Side-chain changes in a nanobody against an Immunity protein 35 domain-containing protein

The target was an Immunity protein 35 domain-containing protein from Chitinophagaceae.

Target sequence, possibly a single domain of the protein: MLNFEQAKVIALSKLKEIENEAKIRLAFFENDTLSFDYGWVFFYQSEEFVKTGDTQNMIGGNAPILIDKYDGNIYLTGTRKDIKEYVKIYSEFKKTWLS

Starting nanobody, numbered sequentially rather than by an antibody scheme: QVQLVESGGGLVQAGGSLRLSCTASGRTSGYDQMAWFRQAPGKERDRVSAIQLEFSVKWYHDSVKGRFTISRDNAKNTVYLQMNSLKPEDTAVYYCAAAEDYISKDFSDNSYWGQGTQVTVSS

Predicted starting complex, target first:
Amino acid sequence: MLNFEQAKVIALSKLKEIENEAKIRLAFFENDTLSFDYGWVFFYQSEEFVKTGDTQNMIGGNAPILIDKYDGNIYLTGTRKDIKEYVKIYSEFKKTWLS
Amino acid sequence: QVQLVESGGGLVQAGGSLRLSCTASGRTSGYDQMAWFRQAPGKERDRVSAIQLEFSVKWYHDSVKGRFTISRDNAKNTVYLQMNSLKPEDTAVYYCAAAEDYISKDFSDNSYWGQGTQVTVSS
Repeated sequence: MLNFEQAKVIALSKLKEIENEAKIRLAFFENDTLSFDYGWVFFYQSEEFVKTGDTQNMIGGNAPILIDKYDGNIYLTGTRKDIKEYVKIYSEFKKTWLS
Repeated sequence: QVQLVESGGGLVQAGGSLRLSCTASGRTSGYDQMAWFRQAPGKERDRVSAIQLEFSVKWYHDSVKGRFTISRDNAKNTVYLQMNSLKPEDTAVYYCAAAEDYISKDFSDNSYWGQGTQVTVSS
């Protein structure tokens, strides 16, 4: 089972992959990381927006990164639903199949 | 209602591969996950793999991890089970199922099941 620091390393590696594809610097909202029964959700935006709050630097398609603490798998959630709904969908599936 | 049709079973030598398909027709809502089960003669039906349809969260039984891959084709309402490195122990009737919640080993009224496809792995 991963601890938070291990999960953050995995999430950062995924963020760098997205950063390279998008050709824009990205950063996590460090204080907003969501913890839940099956892992963590990491929120990100352009590095400049994270630093300055200037909305001209906001990007779209910045689906939060979900890391499962038990198997280390990575999921990009989405931007069409509230994050709590994505977490609920994920958690219900894991309850069904982990038990 | 939803009808599930499995295909892709057959006879294969150990170490070989097969790809099972499960195509859903009829009502396209009212379920949010699909799963594969298998039943060997004289044994209980076992869970093999499952996929959550919203963003493709996947589950695998430990006995098939690394060998089997579940996936979906959104355009065709089809879920696949790619079975690689097959062993004689994988011999069973494979069933596809769909449900909104936990899919039990017993055919429940709140889940949909296909009729099954035979997979036979010869040594």

Every structure and outcome below came from computational prediction, and none was confirmed by experiment.

The first mutant carried p.Val57Pro in the binder's CDR2, and the takeaway was a large improvement in predicted binding. Valine had rested against the target's Tyr75, Tyr90 and Phe93, and proline met the same aromatic rings. Since the partners were unchanged, the gain may have come from proline restricting the backbone to a shape that suited this surface. This mutant became the working design.

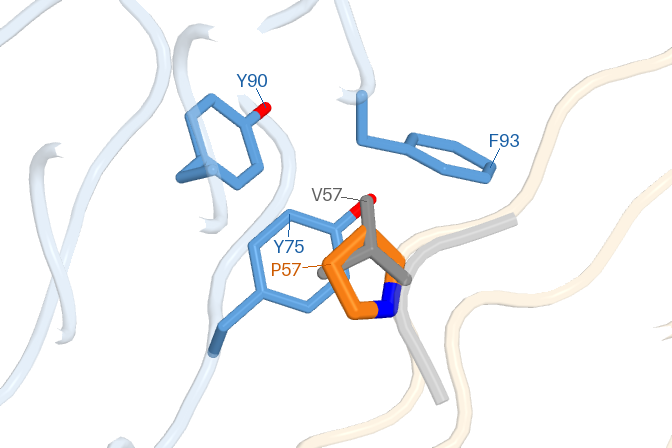
The p.Val57Pro change beside target Tyr75, Tyr90 and Phe93, with the old side chain gray, the new one orange and target residues blue. These views use one predicted model apiece and draw its polar contacts as dashes; a bond that most other predictions lack is treated as absent in the text.

Once p.Gln52Thr + p.Phe55His was introduced into CDR2, the nanobody became a far weaker binder in the prediction. Gln52 had lain against target Ile89 and Phe93, and Phe55 against target Tyr75, Thr77, Tyr86, Ile89 and Tyr90. The mutant could not be placed reliably, so its contacts were unknown. A shorter threonine and a more polar histidine might each have covered this largely hydrophobic patch poorly, but their effects could not be separated. Neither was kept.

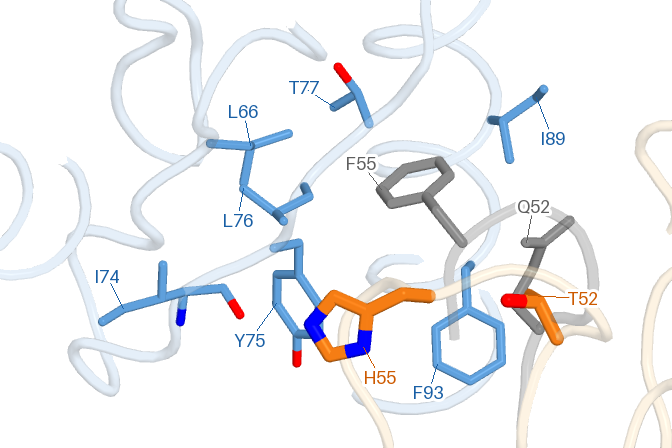
The p.Gln52Thr + p.Phe55His mutant laid onto the earlier design's pose, near target residues including Tyr75, Thr77, Ile89 and Phe93.

The p.Ile51Glu + p.Asp101Thr mutant, altered in CDR2 and CDR3 respectively, was predicted to bind less avidly than the working design. Position 51 only grazed target Phe93 before and after, while position 101 lost a faint contact with target Thr96. Elsewhere, binder Trp59 gained contact with target Leu98, and binder Ile103 parted from target Trp97. A charge in place of isoleucine may have unsettled the base of CDR2, though the contacts did not single out either change. Both were dropped.

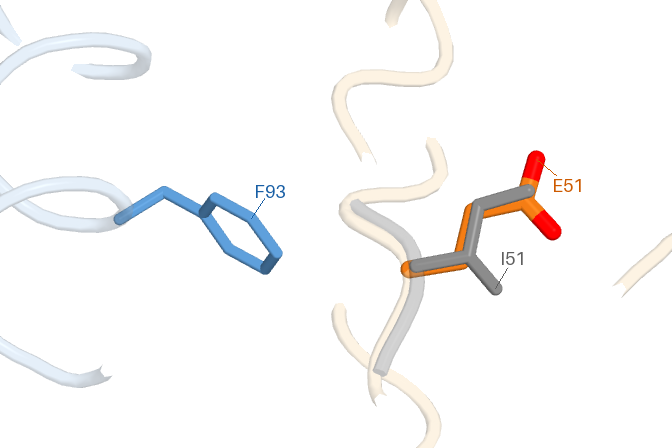
The p.Ile51Glu change, shown with target Phe93.

In the CDR2 mutant p.Lys58Pro, the modelled association with the target was far weaker than in the working design. Lys58 had merely brushed target Tyr75 and Phe93, and no dependable binding arrangement emerged with proline. So little direct contact could hardly explain the loss. Proline lacks a backbone amide hydrogen and may have distorted the segment carrying the binder's Pro57 and Trp59. Lysine stayed.

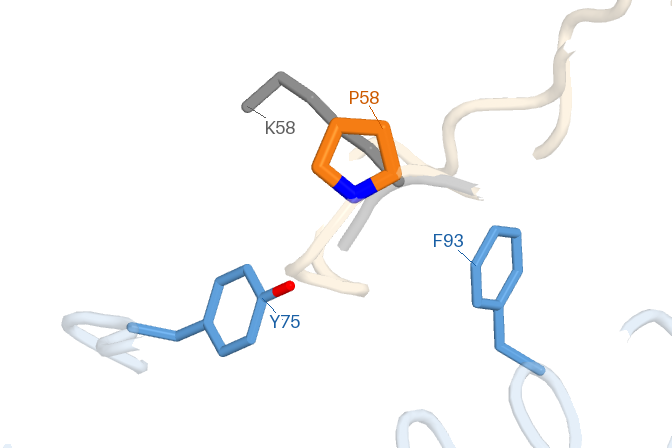
The p.Lys58Pro mutant laid onto the earlier design's pose, with target Tyr75 and Phe93.

Versus the working design, p.Ser56Leu in CDR2 was expected to be the weaker binder. Serine and leucine both made only glancing contact with target Tyr75, so the added hydrophobic bulk bought no new packing. The contacts did not explain the decline, and serine was retained.

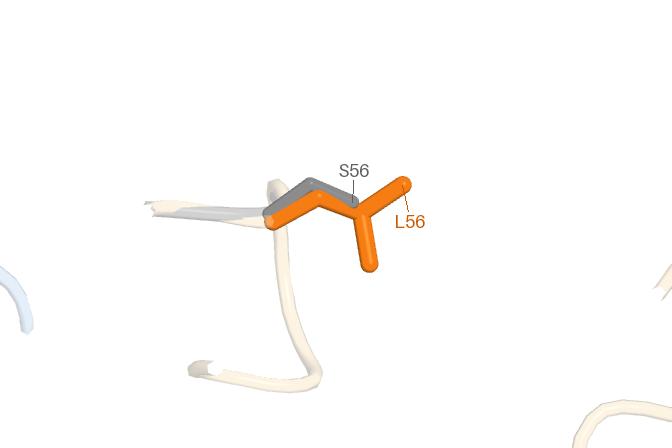
The p.Ser56Leu change, with no target residue close enough to be drawn.

The pair p.Phe55Ile + p.Tyr102His, in CDR2 and CDR3, left the nanobody a stronger predicted binder. Ile55 kept the target's Tyr75, Tyr86 and Tyr90 but gave up Thr77 and Ile89. Tyr102 had leaned on target Thr96, whereas histidine found no lasting partner. Meanwhile, binder Glu54 gained a salt bridge to target Lys81, and binder Trp59 reached target Leu98. The smaller, still hydrophobic isoleucine may have let CDR2 settle differently, although neither change could be credited alone. Both entered the working design.

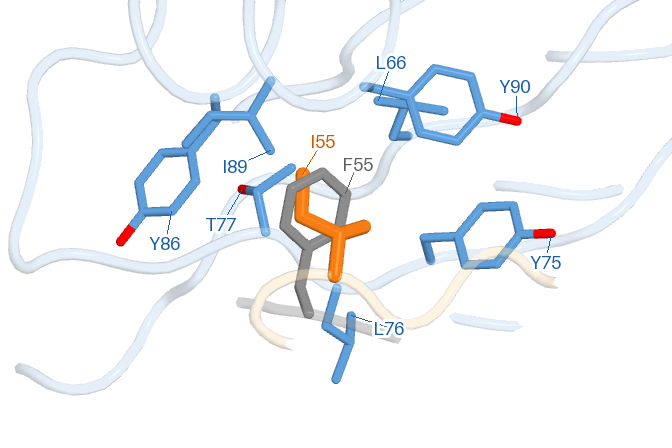
The p.Phe55Ile change among target residues including Tyr75, Thr77, Tyr86, Ile89 and Tyr90.

For p.Pro57Val + p.Ile103Leu, in CDR2 and CDR3, the takeaway was that predicted binding deteriorated. Valine retained proline's contacts with target Tyr75, Tyr90 and Phe93, and position 103 traded a light touch on target Thr96 for packing against Glu92. Binder Ile55 shifted from target Tyr75 to Thr77, and binder Trp59 lost target Leu98. The result fitted proline's earlier advantage over valine, though the leucine may also have mattered. The working design was unchanged.

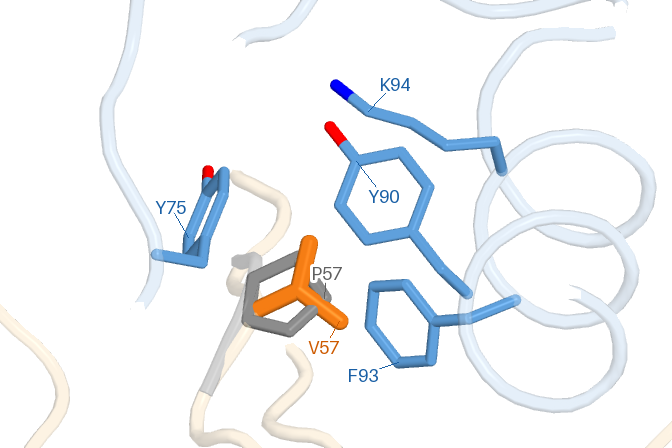
The p.Pro57Val change beside target Tyr75, Tyr90, Phe93 and Lys94.

Once p.Pro57Val + p.Phe107Leu was introduced, again in CDR2 and CDR3, the nanobody became a weaker binder by computation. Position 107 had no persistent target contact with either side chain, and position 57 kept its aromatic partners. Framework Phe37 of the binder gained contact with target Trp97, but binder Ile55 again slipped off target Tyr75. That repeated loss suggested that Pro57 helped to position Ile55. Neither change was carried forward.

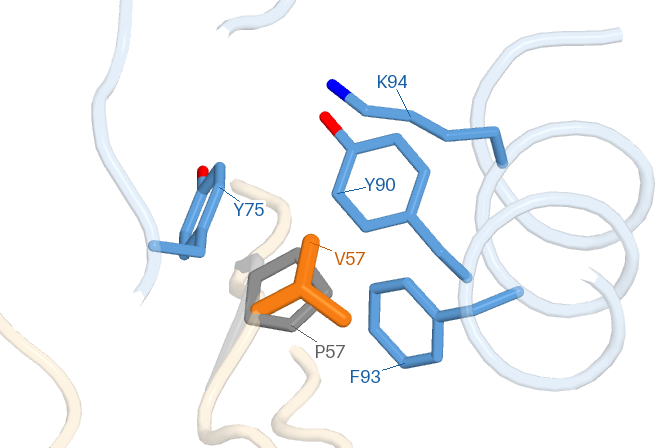
Target Tyr75, Tyr90, Phe93 and Lys94 around the p.Pro57Val change.

The CDR2 mutant p.Ser56Gly + p.Pro57Leu was expected to hold the target less tightly than the working design. Glycine, like serine, scarcely reached target Tyr75, and leucine met Tyr75, Tyr90 and Phe93 as proline had. Binder Lys105 also picked up target Thr96. Adding glycine and removing proline both give a backbone more freedom, so a looser loop was a plausible cause. The pair was discarded.

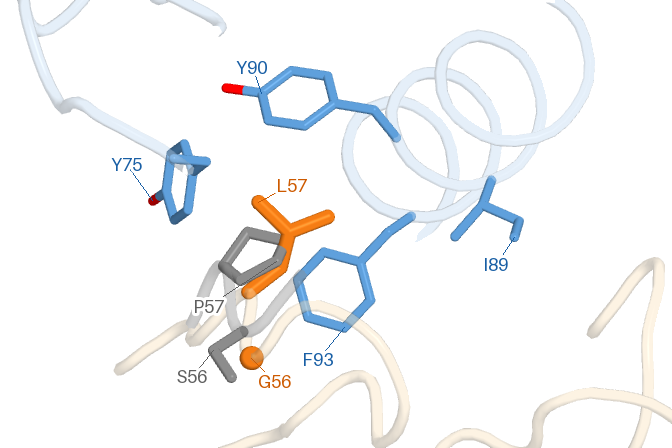
The p.Ser56Gly + p.Pro57Leu changes near target Tyr75, Ile89, Tyr90 and Phe93.

In the CDR3 mutant p.Lys105Ala, predicted binding was about as strong as in the working design. Neither lysine nor alanine engaged the target consistently, which probably explained why removing a long, charged side chain mattered so little. The working design kept Lys105.

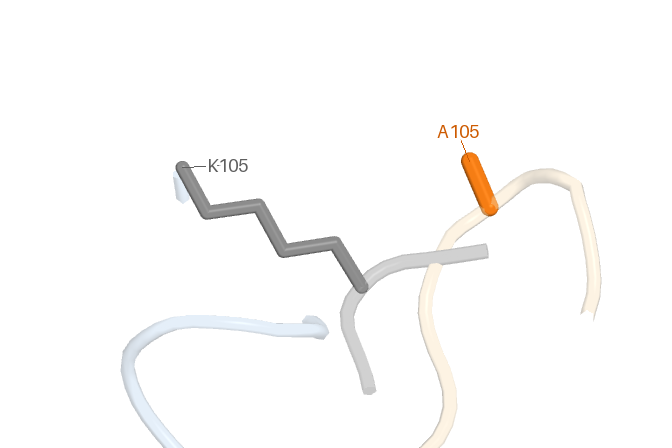
The p.Lys105Ala change, with the old binder laid onto the new pose and no target residue near enough to be drawn.

Against the working design, p.Glu54Asp in CDR2 was predicted to be the weaker binder. Glu54 had formed salt bridges with target Arg80 and Lys81 while lying against Tyr86. Aspartate kept only the bridge to Lys81. It carries the same charge on a side chain one methylene shorter, so reach appeared to matter here. Glutamate remained.

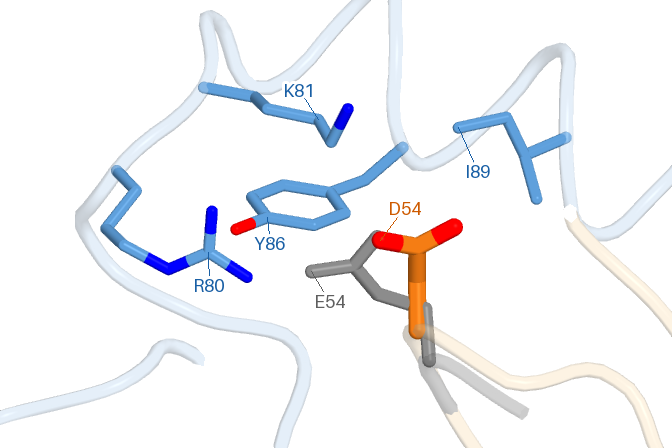
The p.Glu54Asp change with target Arg80, Lys81, Tyr86 and Ile89.

The CDR1 change p.Ala35Val left the nanobody with stronger modelled binding. Both alanine and valine sat against target Trp97, but valine's two extra methyl groups may have filled the space beside the indole ring more snugly. In CDR3, binder Ile103 also gained packing against target Ile89, Phe93 and Thr96, so part of the benefit may have been indirect. Val35 joined the working design.

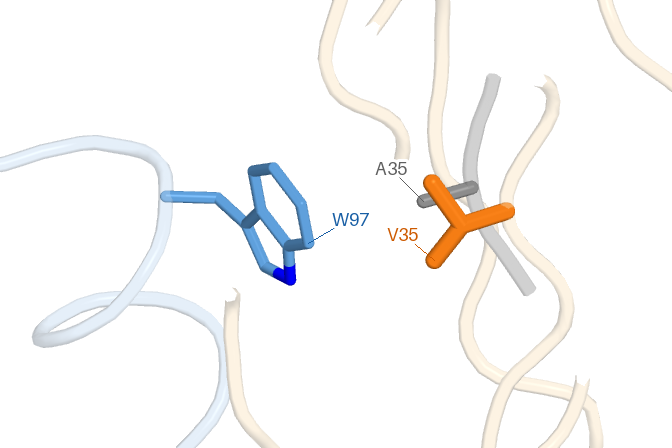
The p.Ala35Val change next to target Trp97.

The takeaway for p.Ile55Pro in CDR2 was that predicted binding deteriorated sharply. Proline kept target Tyr75, Tyr86 and Tyr90 but lost Ile89. Binder Asp32 gained a salt bridge with target Lys81 and contact with Ile89, yet binder Glu54 lost its own bridge to Lys81, and binder Arg72 came close to the likewise positive target Arg80. Proline may have bent the loop into an arrangement with poorer charge pairing. Ile55 was retained.

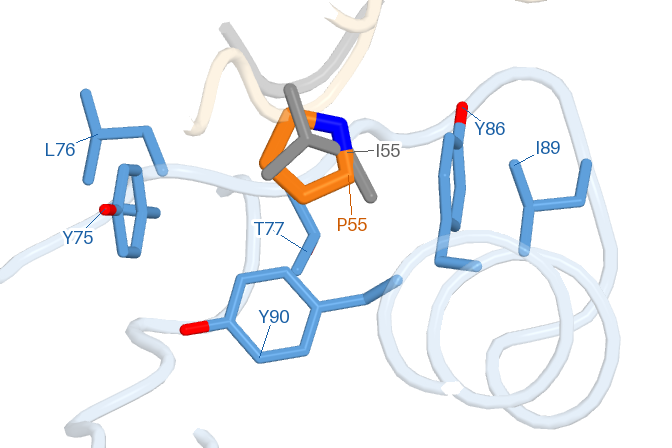
The p.Ile55Pro change among target residues including Tyr75, Tyr86, Ile89 and Tyr90.

Once p.Pro57Ala was introduced into CDR2, the nanobody became a weaker predicted binder. Alanine still touched target Tyr75, Tyr90 and Phe93, but binder Ile55 lost target Tyr75 and binder Ile103 lost target Ile89. Every residue tried at position 57 had reached the same aromatic partners, which pointed to the shape and rigidity of proline's ring as its likely advantage. Proline stayed.

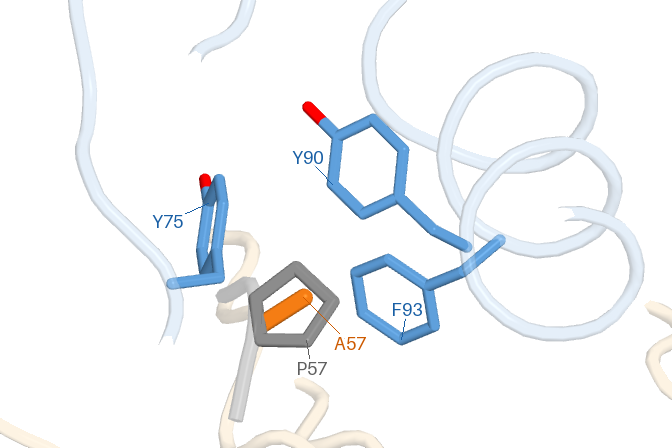
The p.Pro57Ala change beside target Tyr75, Tyr90 and Phe93.

The CDR2 mutant p.Glu54Leu was computed to bind less avidly than the working design. Glu54 by then bridged only to target Lys81. Leucine lay against Lys81 and Tyr86 but could not pair with the charge, and binder Ile55 lost target Ile89. Nonpolar contact seemed a poor substitute for the salt bridge, and the change was dropped.

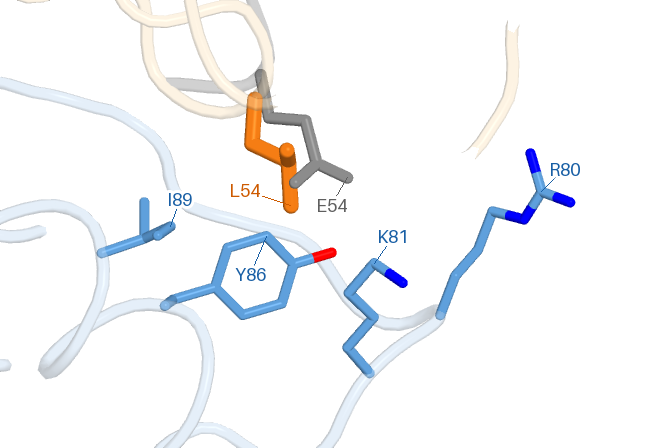
The p.Glu54Leu change with target Arg80, Lys81, Tyr86 and Ile89.

In the CDR1 mutant p.Gln33Asn, the predicted hold on the target was weaker than in the working design. Gln33 had made a hydrogen bond to target Trp97, whereas asparagine only skimmed target Phe93. Binder Ile103 also lost target Ile89. The same amide on a shorter side chain apparently fell short of its partner, so glutamine was kept.

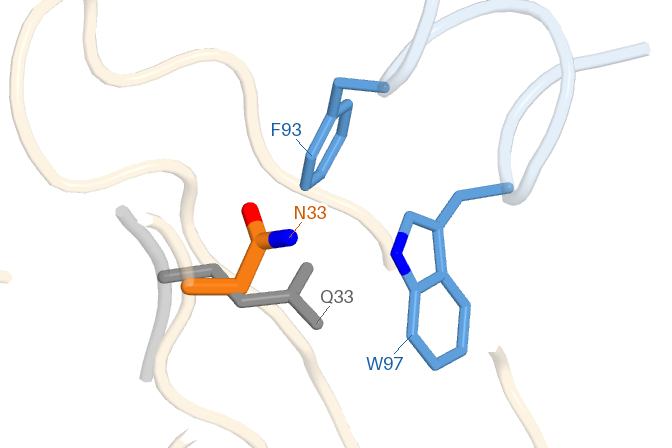
The p.Gln33Asn change near target Phe93 and Trp97.

The best design overall carried p.Ala35Val + p.Phe55Ile + p.Val57Pro + p.Tyr102His. It was predicted to bind far better than the starting nanobody, and its interface was modelled with confidence.

Final sequence: QVQLVESGGGLVQAGGSLRLSCTASGRTSGYDQMVWFRQAPGKERDRVSAIQLEISPKWYHDSVKGRFTISRDNAKNTVYLQMNSLKPEDTAVYYCAAAEDHISKDFSDNSYWGQGTQVTVSS

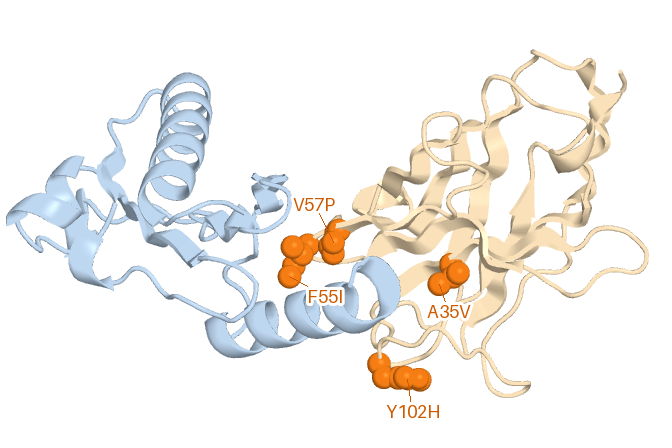
The whole final complex, with the target pale blue, the binder pale orange and the side chains that differ from the start as orange spheres.

Taken together, the predictions favored a binder that covered the target's aromatic, largely helical surface with close-fitting hydrophobic side chains. Binder Pro57, against target Tyr75, Tyr90 and Phe93, gave the clearest gain. Binder Ile55 covered target Tyr75, Tyr86, Ile89 and Tyr90, although its edge over phenylalanine was seen only alongside His102. Around target Trp97, the predictions preferred valine to alanine at binder position 35 and a glutamine long enough to hydrogen bond at 33, with binder Arg47, Ala50 and Trp59 adding packing. Binder Gln52 and Ile103 both met target Ile89 and Phe93, while Lys105 reached target Thr96 and Trp97 in the final model despite having seemed dispensable earlier. Near target Arg80 and Lys81, binder position 54 did best with both the charge and the length of glutamate.

The predictions disfavored shortening the polar side chains at binder positions 33 and 54, removing the charge at 54, placing leucine at 56 and replacing Pro57. Threonine at 52 with histidine at 55, and glutamate at 51 with threonine at 101, were disfavored as pairs. Proline's benefit was specific to its site: it greatly improved predicted binding at 57 and greatly weakened it at 55 and 58.